# Mutating a nanobody against an Xcc1710-like domain-containing protein

Target, an Xcc1710-like domain-containing protein: MKFSADLIDSPYLITAYEAGRIRLGEETLEHNLLLMPERLREPWPVQAIGELTPEMLEQFIAHRPDVVLFGTGAQQQFPPPALFAPLMKAGIGHEVMSTAAACRTYNILMGEGRPVLAALIL

Starting nanobody, numbered sequentially along the chain: QVQLQESGGGLVQAGGSLRLSCAASGGDFSIIIMGWFRQAPGKEREFVAASSWSTGRTYYADSVRGRFTISRDNAKNTVYLEMNSLKPEDTAVYYCAALADLSSSSDTYKLKAFWGQGTQVTVSS

Structure prediction before any mutation:
């Protein structure tokens, strides 16, 4: 059962977040992050949501998420809707929110066994 | 700080029923998911059932599906496990577990797992 002790102890579970810092299981990271349950856990070299281009988002398609969560930092920001065109064409949902909210949403979706991709600016 | 208190364990004959309760208390927290694991002597701990506060969904191990029912009382931060058609194989210590949000503000996030001390369930043949 995927929703078992493995979920509670998973190294892909976000266990803490504050501005500039995130904890996955017992490991603390201080860089922006791309995160996907059991598939993806790597630095994201983006400093601000305003740097994103549709071409950059197209790269997420290869990971085959059903939804992408964008954590825009301490406060929610609203990028132009045209940015998300590649995801919409691929049938991939997206949500934009503060990073703290994205952490909560990511953990819920992970617990449901969904292939969520979190793109987080810390 | 956050403590889980199980109750309702005991001795029952095969075919009987028991109802376990687990209440979370102690400080400011919001339950994300809460449920039950069990461990028989010499065995690894195994998942039994869970209820998600966030989605409303319930989850069951195949070995208990159809016999056990999990429910919750959100106001009391309490989860219940109704165990019917009990078998000797259900004999174990049942542990309550919860994932709770301990965040102090909307700008932070802190999640922690909590475990109860366990309650013995013994099913005699």
């Amino acid at each position: 059962m995927k929703f078992s002790a493995d979920l509670i102890d998973s190294p892909y579970l976000i266990t803490a977040y504050e501005a500039g810092r995130i904890r996955l299981g017992e490991e603390t990271l201080e860089h922006n992050l791309l995160l996907m349950p059991e598939r993806l856990r790597e630095p994201w070299p983006v400093q601000a949501i305003g740097e994103l281009t549709p071409e950059m988002l197209e790269q997420f398609i290869a990971h085959r998420p059903d939804v992408v969560l964008f954590g825009t930092g301490a406060q929610q920001q609203f990028p132009p809707p045209a940015l998300f065109a590649p995801l919409m064409k691929a049938g991939i949902g997206h949500e934009v929110m503060s990073t703290a909210a994205a952490c909560r949403t990511y953990n819920i979706l992970m617990g449901e066994g969904r292939p969520v991709l979190a793109a987080l600016i810390l | 700080q956050v403590q889980l208190q199980e109750s309702g364990g005991g001795l029952v004959q095969a075919g009987g029923s028991l109802r376990l309760s687990c209440a979370a208390s102690g400080g400011d927290f919001s339950i994300i998911i809460m449920g039950w694991f069990r461990q028989a002597p010499g065995k690894e701990r195994e998942f039994v059932a869970a209820s998600s506060w966030s989605t409303g969904r319930t989850y069951y191990a195949d070995s208990v599906r159809g016999r056990f029912t999990i429910s919750r009382d959100n106001a009391k931060n309490t989860v219940y496990l109704e165990m019917n058609s009990l078998k000797p194989e259900d004999t174990a210590v049942y542990y309550c577990a919860a994932l709770a949000d301990l965040s102090s503000s909307s700008d932070t996030y802190k999640l922690k797992a909590f475990w109860g001390q366990g309650t013995q369930v013994t099913v005699s043949s």

All structures and binding outcomes here came from computation, not measurement.

## 1. p.Tyr109Asn and p.Ala113Val

With p.Tyr109Asn and p.Ala113Val in CDR3, the nanobody ranked far worse than the starting design, which remained the template. Binder Tyr109 had rested against target Ile14, Cys103 and Arg104, hydrogen-bonded to Asn107 and paired its backbone with Tyr17, while binder Ala113 had touched target Ile8. The variant could not be placed reliably on the target. Losing the large ring was a plausible cause, but the two mutations were not separated.

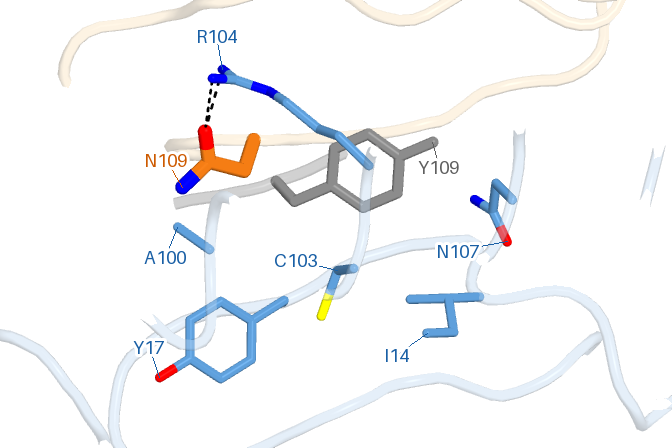
Binder p.Tyr109Asn, with the old side chain gray, the new one orange, and target residues including Ile14, Tyr17, Arg104 and Asn107 blue. Only one of the repeated predictions is pictured each time, with dashes for its possible hydrogen bonds; the discussion ignores those that don't recur across predictions.

## 2. p.Ser106Asp

Predicted binding was essentially unchanged by p.Ser106Asp in CDR3, and the mutation was not kept. Serine and aspartate both only grazed target Ala100 and Arg104. A negative charge near an arginine can look attractive, but no salt bridge appeared.

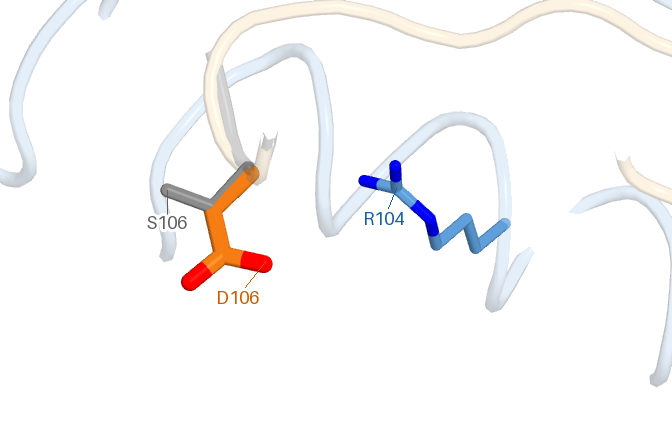
Binder p.Ser106Asp beside target Arg104.

## 3. p.Asp107Phe and p.Leu111Trp

The CDR3 pair p.Asp107Phe and p.Leu111Trp was predicted to weaken binding greatly and was discarded. Binder Asp107 had made only glancing contact, whereas Leu111 had lain against target Leu13 and Thr15 and shared a backbone hydrogen bond with the latter. No trustworthy binding geometry emerged. Tryptophan may have been too bulky beside that target strand, although the other mutation could have contributed.

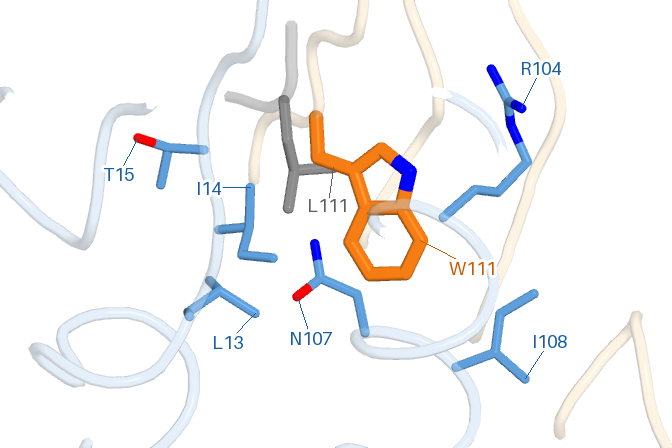
Binder p.Leu111Trp with target Leu13, Ile14, Thr15 and nearby residues.

## 4. p.Thr108Lys

The CDR3 mutation p.Thr108Lys ranked better, and this variant became the template. Like the threonine before it, binder Lys108 leaned on Glu18 in a target strand. Hydrogen bonds from the binder backbone at positions 105 and 108 to target Arg104 disappeared. A long, positive side chain probably suited the acidic glutamate, though this model showed no salt bridge.

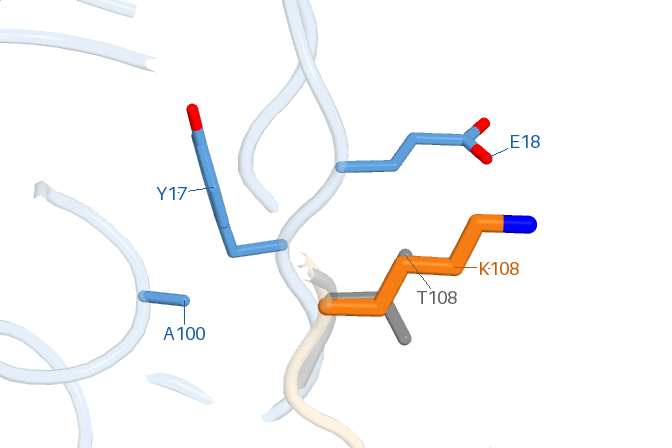
Binder p.Thr108Lys with target Tyr17, Glu18 and Ala100.

## 5. p.Tyr109Leu

On its own, p.Tyr109Leu ranked about level with the new template and was not adopted. Leucine kept the backbone bond to target Tyr17 and packed against Ile14, Tyr17 and Arg104, but gave up Cys103 and Asn107. Elsewhere, contacts with the target's N-terminal region were reshuffled, with binder Ile33 reaching target Leu7 and binder Leu99 reaching target Leu13. Such gains may have offset the losses.

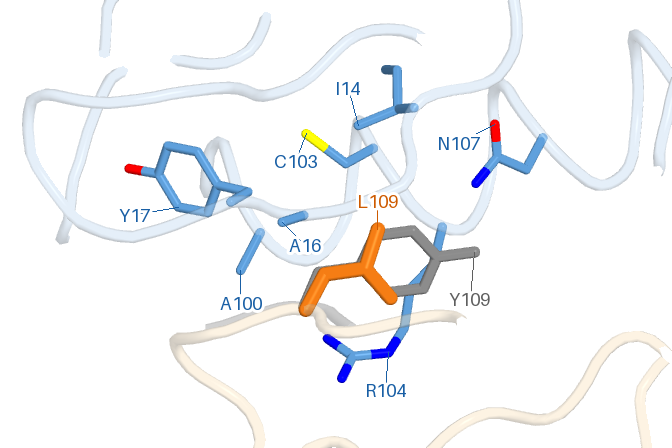
Binder p.Tyr109Leu among target Ile14, Tyr17, Cys103, Arg104 and Asn107.

## 6. p.Tyr109Phe

Predicted binding was weaker with p.Tyr109Phe, so tyrosine stayed. Phenylalanine retained target Ile14, Cys103, Arg104 and the Tyr17 backbone bond, and added Thr15 and Ala16, but lost all contact with Asn107. That suggested a role for the tyrosine hydroxyl. Since leucine had lost the same hydrogen bond without penalty, however, how each replacement fitted probably mattered too.

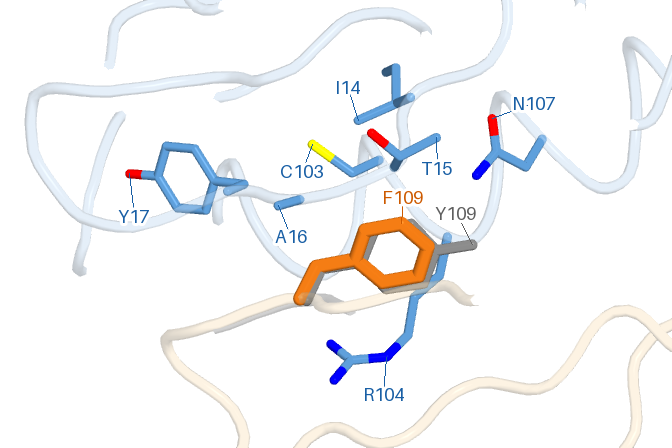
Binder p.Tyr109Phe with target Ile14 through Tyr17, Cys103, Arg104 and Asn107.

## 7. p.Ser106Gln and p.Tyr109Lys

Combining p.Ser106Gln with p.Tyr109Lys was expected to hurt binding badly, and neither was retained. Binder Ser106 had merely brushed target Ala100, while binder Tyr109 had bridged a target strand and helix. The new complex was too uncertain to assign contacts. Lysine was the likelier culprit, since it would bring a positive charge near the target's hydrophobic Ile14 and positive Arg104, but it was not tested alone.

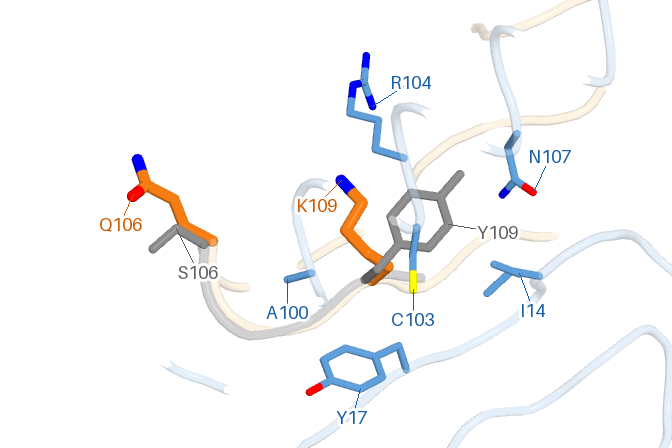
Binder p.Tyr109Lys and p.Ser106Gln with target Ile14, Ala100, Arg104 and Asn107.

## 8. p.Gly35Ile

In CDR1, p.Gly35Ile made no appreciable difference to the ranking, and the template stood. Glycine had scarcely reached target Phe3, and isoleucine settled against target Ile8. Binder Tyr59 picked up contact with Phe3 as binder Phe37 and Leu99 lost it, so the added bulk seemed to redistribute hydrophobic packing without improving it.

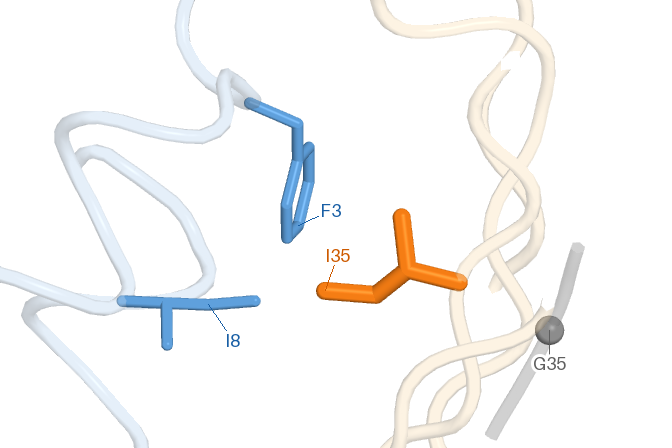
Binder p.Gly35Ile with target Phe3 and Ile8.

## 9. p.Met34Asp and p.Leu99Phe

Together, p.Met34Asp in CDR1 and p.Leu99Phe in CDR3 were predicted to destabilize the complex and were dropped. Binder position 34 went from a marginal touch on target Phe3 to no consistent contact, and position 99 traded target Phe3 for Ile8 and Leu13. Residue 34 usually points into a nanobody's core, where a charge would be costly, but either mutation could have been responsible.

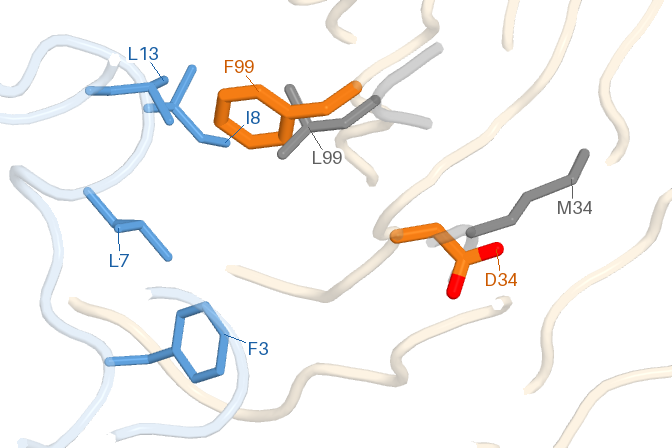
Binder p.Leu99Phe and p.Met34Asp with target Phe3, Leu7, Ile8 and Leu13.

## 10. p.Leu111Tyr

The single mutation p.Leu111Tyr ranked far worse and was rejected. Leucine had packed against target Leu13 and Thr15 while pairing with the Thr15 backbone, and with tyrosine no dependable arrangement was found. Together with the earlier tryptophan variant, this suggested that a large aromatic side chain did not fit where the two backbones met.

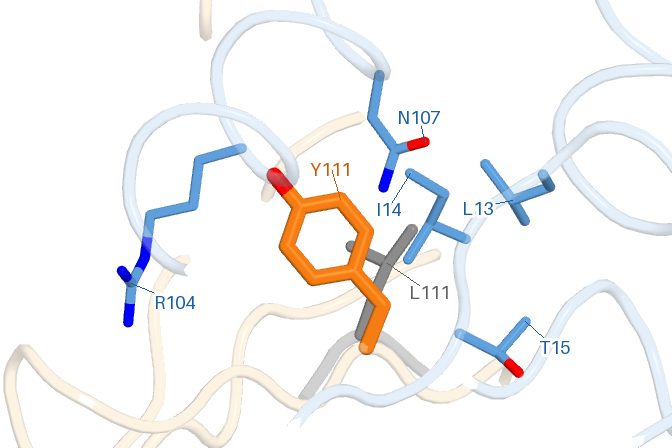
Binder p.Leu111Tyr with target Leu13, Ile14, Thr15, Arg104 and Asn107.

## 11. p.Ala113Tyr

Introducing p.Ala113Tyr was predicted to weaken binding, so alanine remained. Where alanine had only skimmed target Ile8, tyrosine packed against it and hydrogen-bonded to the target Leu7 backbone. However, binder Leu99 came away from target Phe3, and binder Leu111 from target Leu13. The local gains apparently did not repay the disturbance to neighbouring residues.

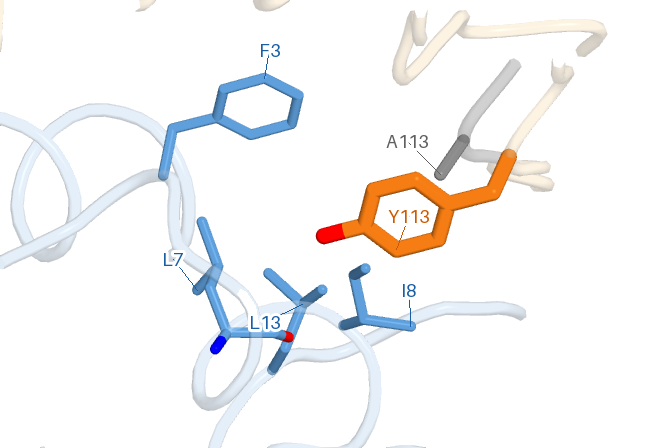
Binder p.Ala113Tyr with target Phe3, Leu7, Ile8 and Leu13.

## 12. p.Ile32Leu

Predicted binding was stronger with p.Ile32Leu in CDR1, which joined p.Thr108Lys in the template. Isoleucine had made no lasting contact, whereas leucine lay against Asn107 and Ile108 on a target helix. Binder Ser54 exchanged its packing on target Ile108 for a hydrogen bond to Glu112, and binder Leu99 gained target Leu7. Moving the side-chain branch one carbon outward probably let a residue of the same size meet the helix.

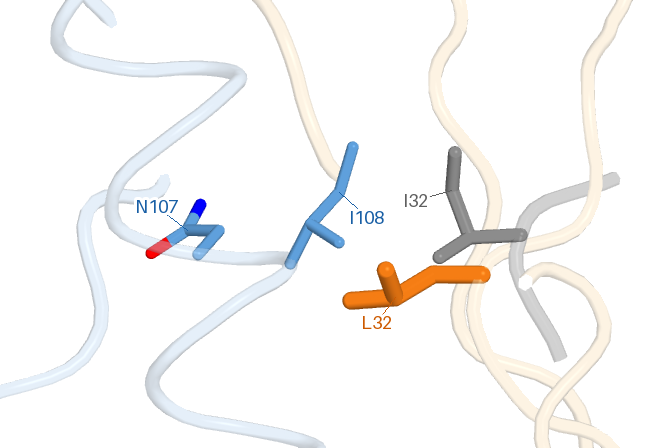
Binder p.Ile32Leu with target Asn107 and Ile108.

## 13. p.Tyr109Leu

Repeated on the Leu32 template, p.Tyr109Leu ranked worse and was set aside. Leucine again held target Ile14, Tyr17 and Arg104 while losing Cys103 and Asn107. This time binder Leu32 also lost target Asn107 and Ile108, and binder Ser54 lost its bond to target Glu112, despite new contacts elsewhere in CDR3. A previously neutral mutation had become costly, perhaps because tyrosine supported the newly acquired helix contacts.

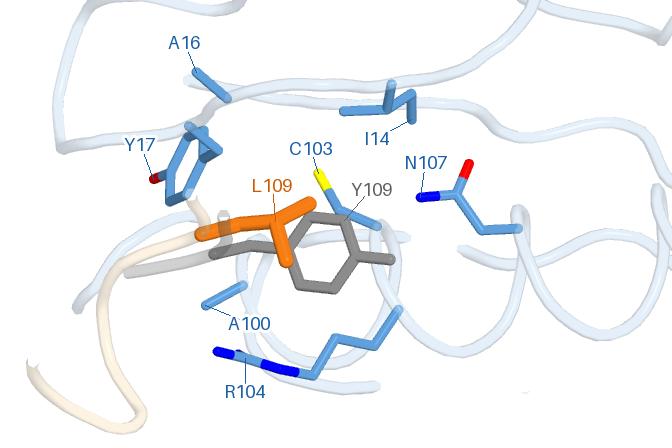
Binder p.Tyr109Leu with target Ile14, Tyr17, Cys103, Arg104 and Asn107.

## 14. p.Tyr109Phe

On the same template, p.Tyr109Phe was predicted to destabilize the complex severely and was not kept. The ring made the same contacts as in the earlier phenylalanine variant, again without target Asn107. Binder Leu111 gained packing on target Thr15, but binder Ser54 and Leu99 lost target Glu112 and Leu7, respectively. Removing one hydroxyl thus appeared to affect distant parts of the interface.

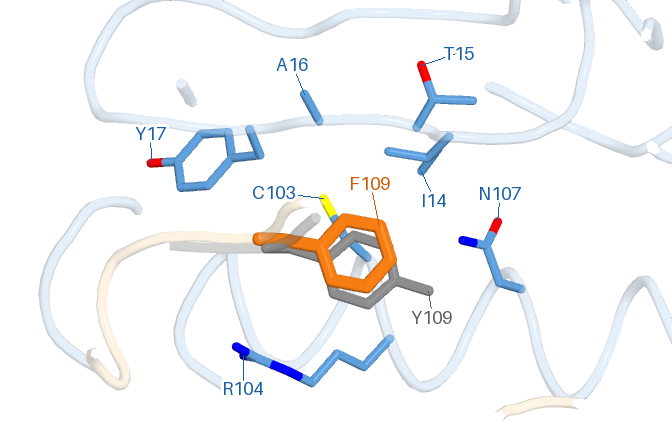
Binder p.Tyr109Phe among target Ile14, Thr15, Ala16, Arg104 and Asn107.

## 15. p.Lys108His and p.Tyr109Gln

The variant carrying p.Lys108His and p.Tyr109Gln ranked far worse, leaving the template unchanged. Histidine still touched target Glu18 and added a backbone hydrogen bond to Arg104. Glutamine bonded to the backbones of target Ile14 and Tyr17 but lost tyrosine's packing and its Asn107 bond. Binder Leu32 also lost target Asn107, and binder Ser54 lost target Glu112. New backbone bonds seemingly could not replace these interactions, though the share due to each mutation was unresolved.

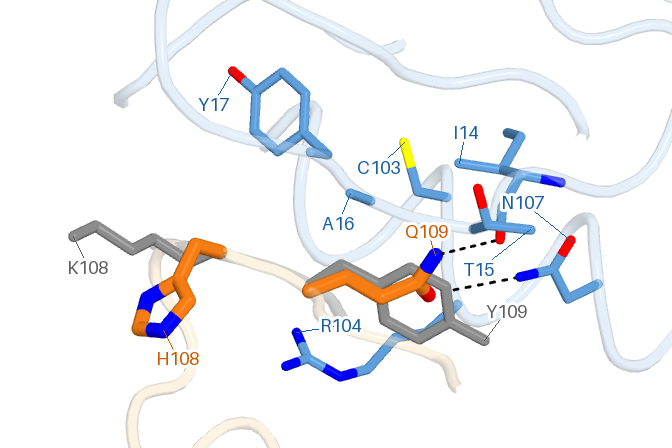
Binder p.Tyr109Gln and p.Lys108His with target Ile14, Tyr17, Arg104 and Asn107.

## 16. p.Ser52Thr and p.Thr55Ser

In CDR2, p.Ser52Thr and p.Thr55Ser were together predicted to strengthen binding, and both entered the template. Binder Ser52 had hardly met target Glu112, but threonine both packed against it and hydrogen-bonded to it. At binder position 55, packing on that glutamate gave way to backbone and side-chain hydrogen bonds. Binder Arg57 also closed onto it, while binder Phe37 lost target Phe3. Surrounding the carboxylate with donors probably explained the gain, which could be credited only to the pair.

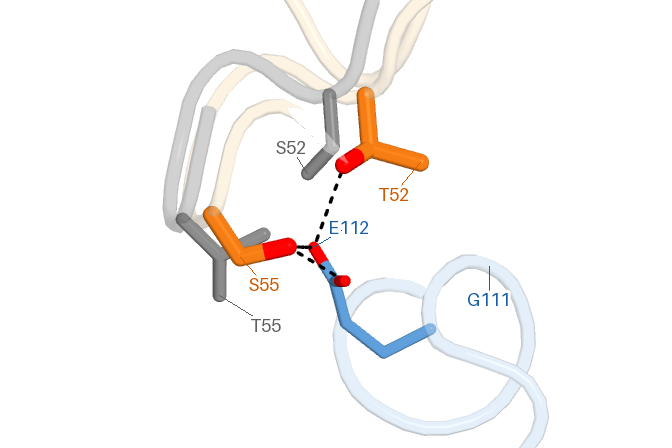
Binder p.Ser52Thr and p.Thr55Ser with target Gly111 and Glu112.

## The resulting design

The best design carried p.Ile32Leu, p.Ser52Thr, p.Thr55Ser and p.Thr108Lys. It ranked far better than the starting nanobody, and its interface was predicted with confidence.

Final sequence: QVQLQESGGGLVQAGGSLRLSCAASGGDFSILIMGWFRQAPGKEREFVAASTWSSGRTYYADSVRGRFTISRDNAKNTVYLEMNSLKPEDTAVYYCAALADLSSSSDKYKLKAFWGQGTQVTVSS

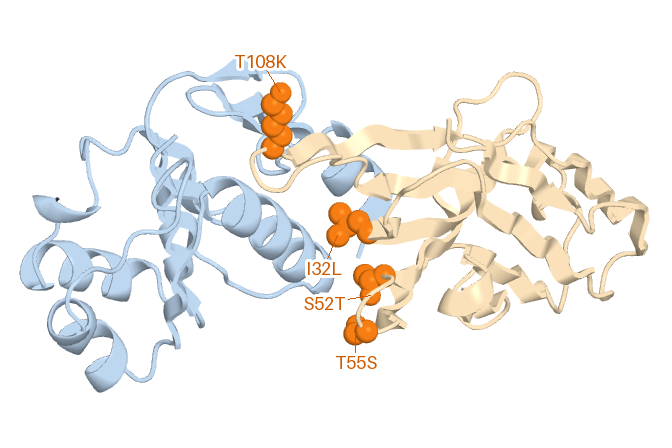
The final complex, with the target pale blue, the binder pale orange and side chains that differ from the start as orange spheres.

## What the predictions favored for this target

The predictions favored a CDR3 that paired its backbone with target Thr15 and Tyr17, using leucine at binder position 111 and tyrosine at 109. Tyrosine combined packing between strand and helix with a hydrogen bond to target Asn107, and no replacement outranked it. Complementary charges lay nearby: in the final model, binder Lys108 formed a salt bridge with target Glu18, and binder Asp101 with target Arg104.

Further along the helix, the preference was for leucine at binder position 32, against target Asn107 and Ile108, and for small hydroxyl-bearing residues at binder positions 52, 54 and 55 around target Glu112. Binder Ile33, Phe37, Ala50, Tyr59, Leu99 and Trp115 covered the target's hydrophobic Phe3, Leu7 and Ile8, where variants with extra bulk at binder positions 35, 99 or 113 brought no predicted benefit.

The predictions argued against large aromatics at binder positions 111 and 113 and, less directly, against polar or charged replacements for Tyr109, which were tried only in pairs. Even phenylalanine and leucine at 109 were expected to hurt binding once Leu32 had engaged the target helix.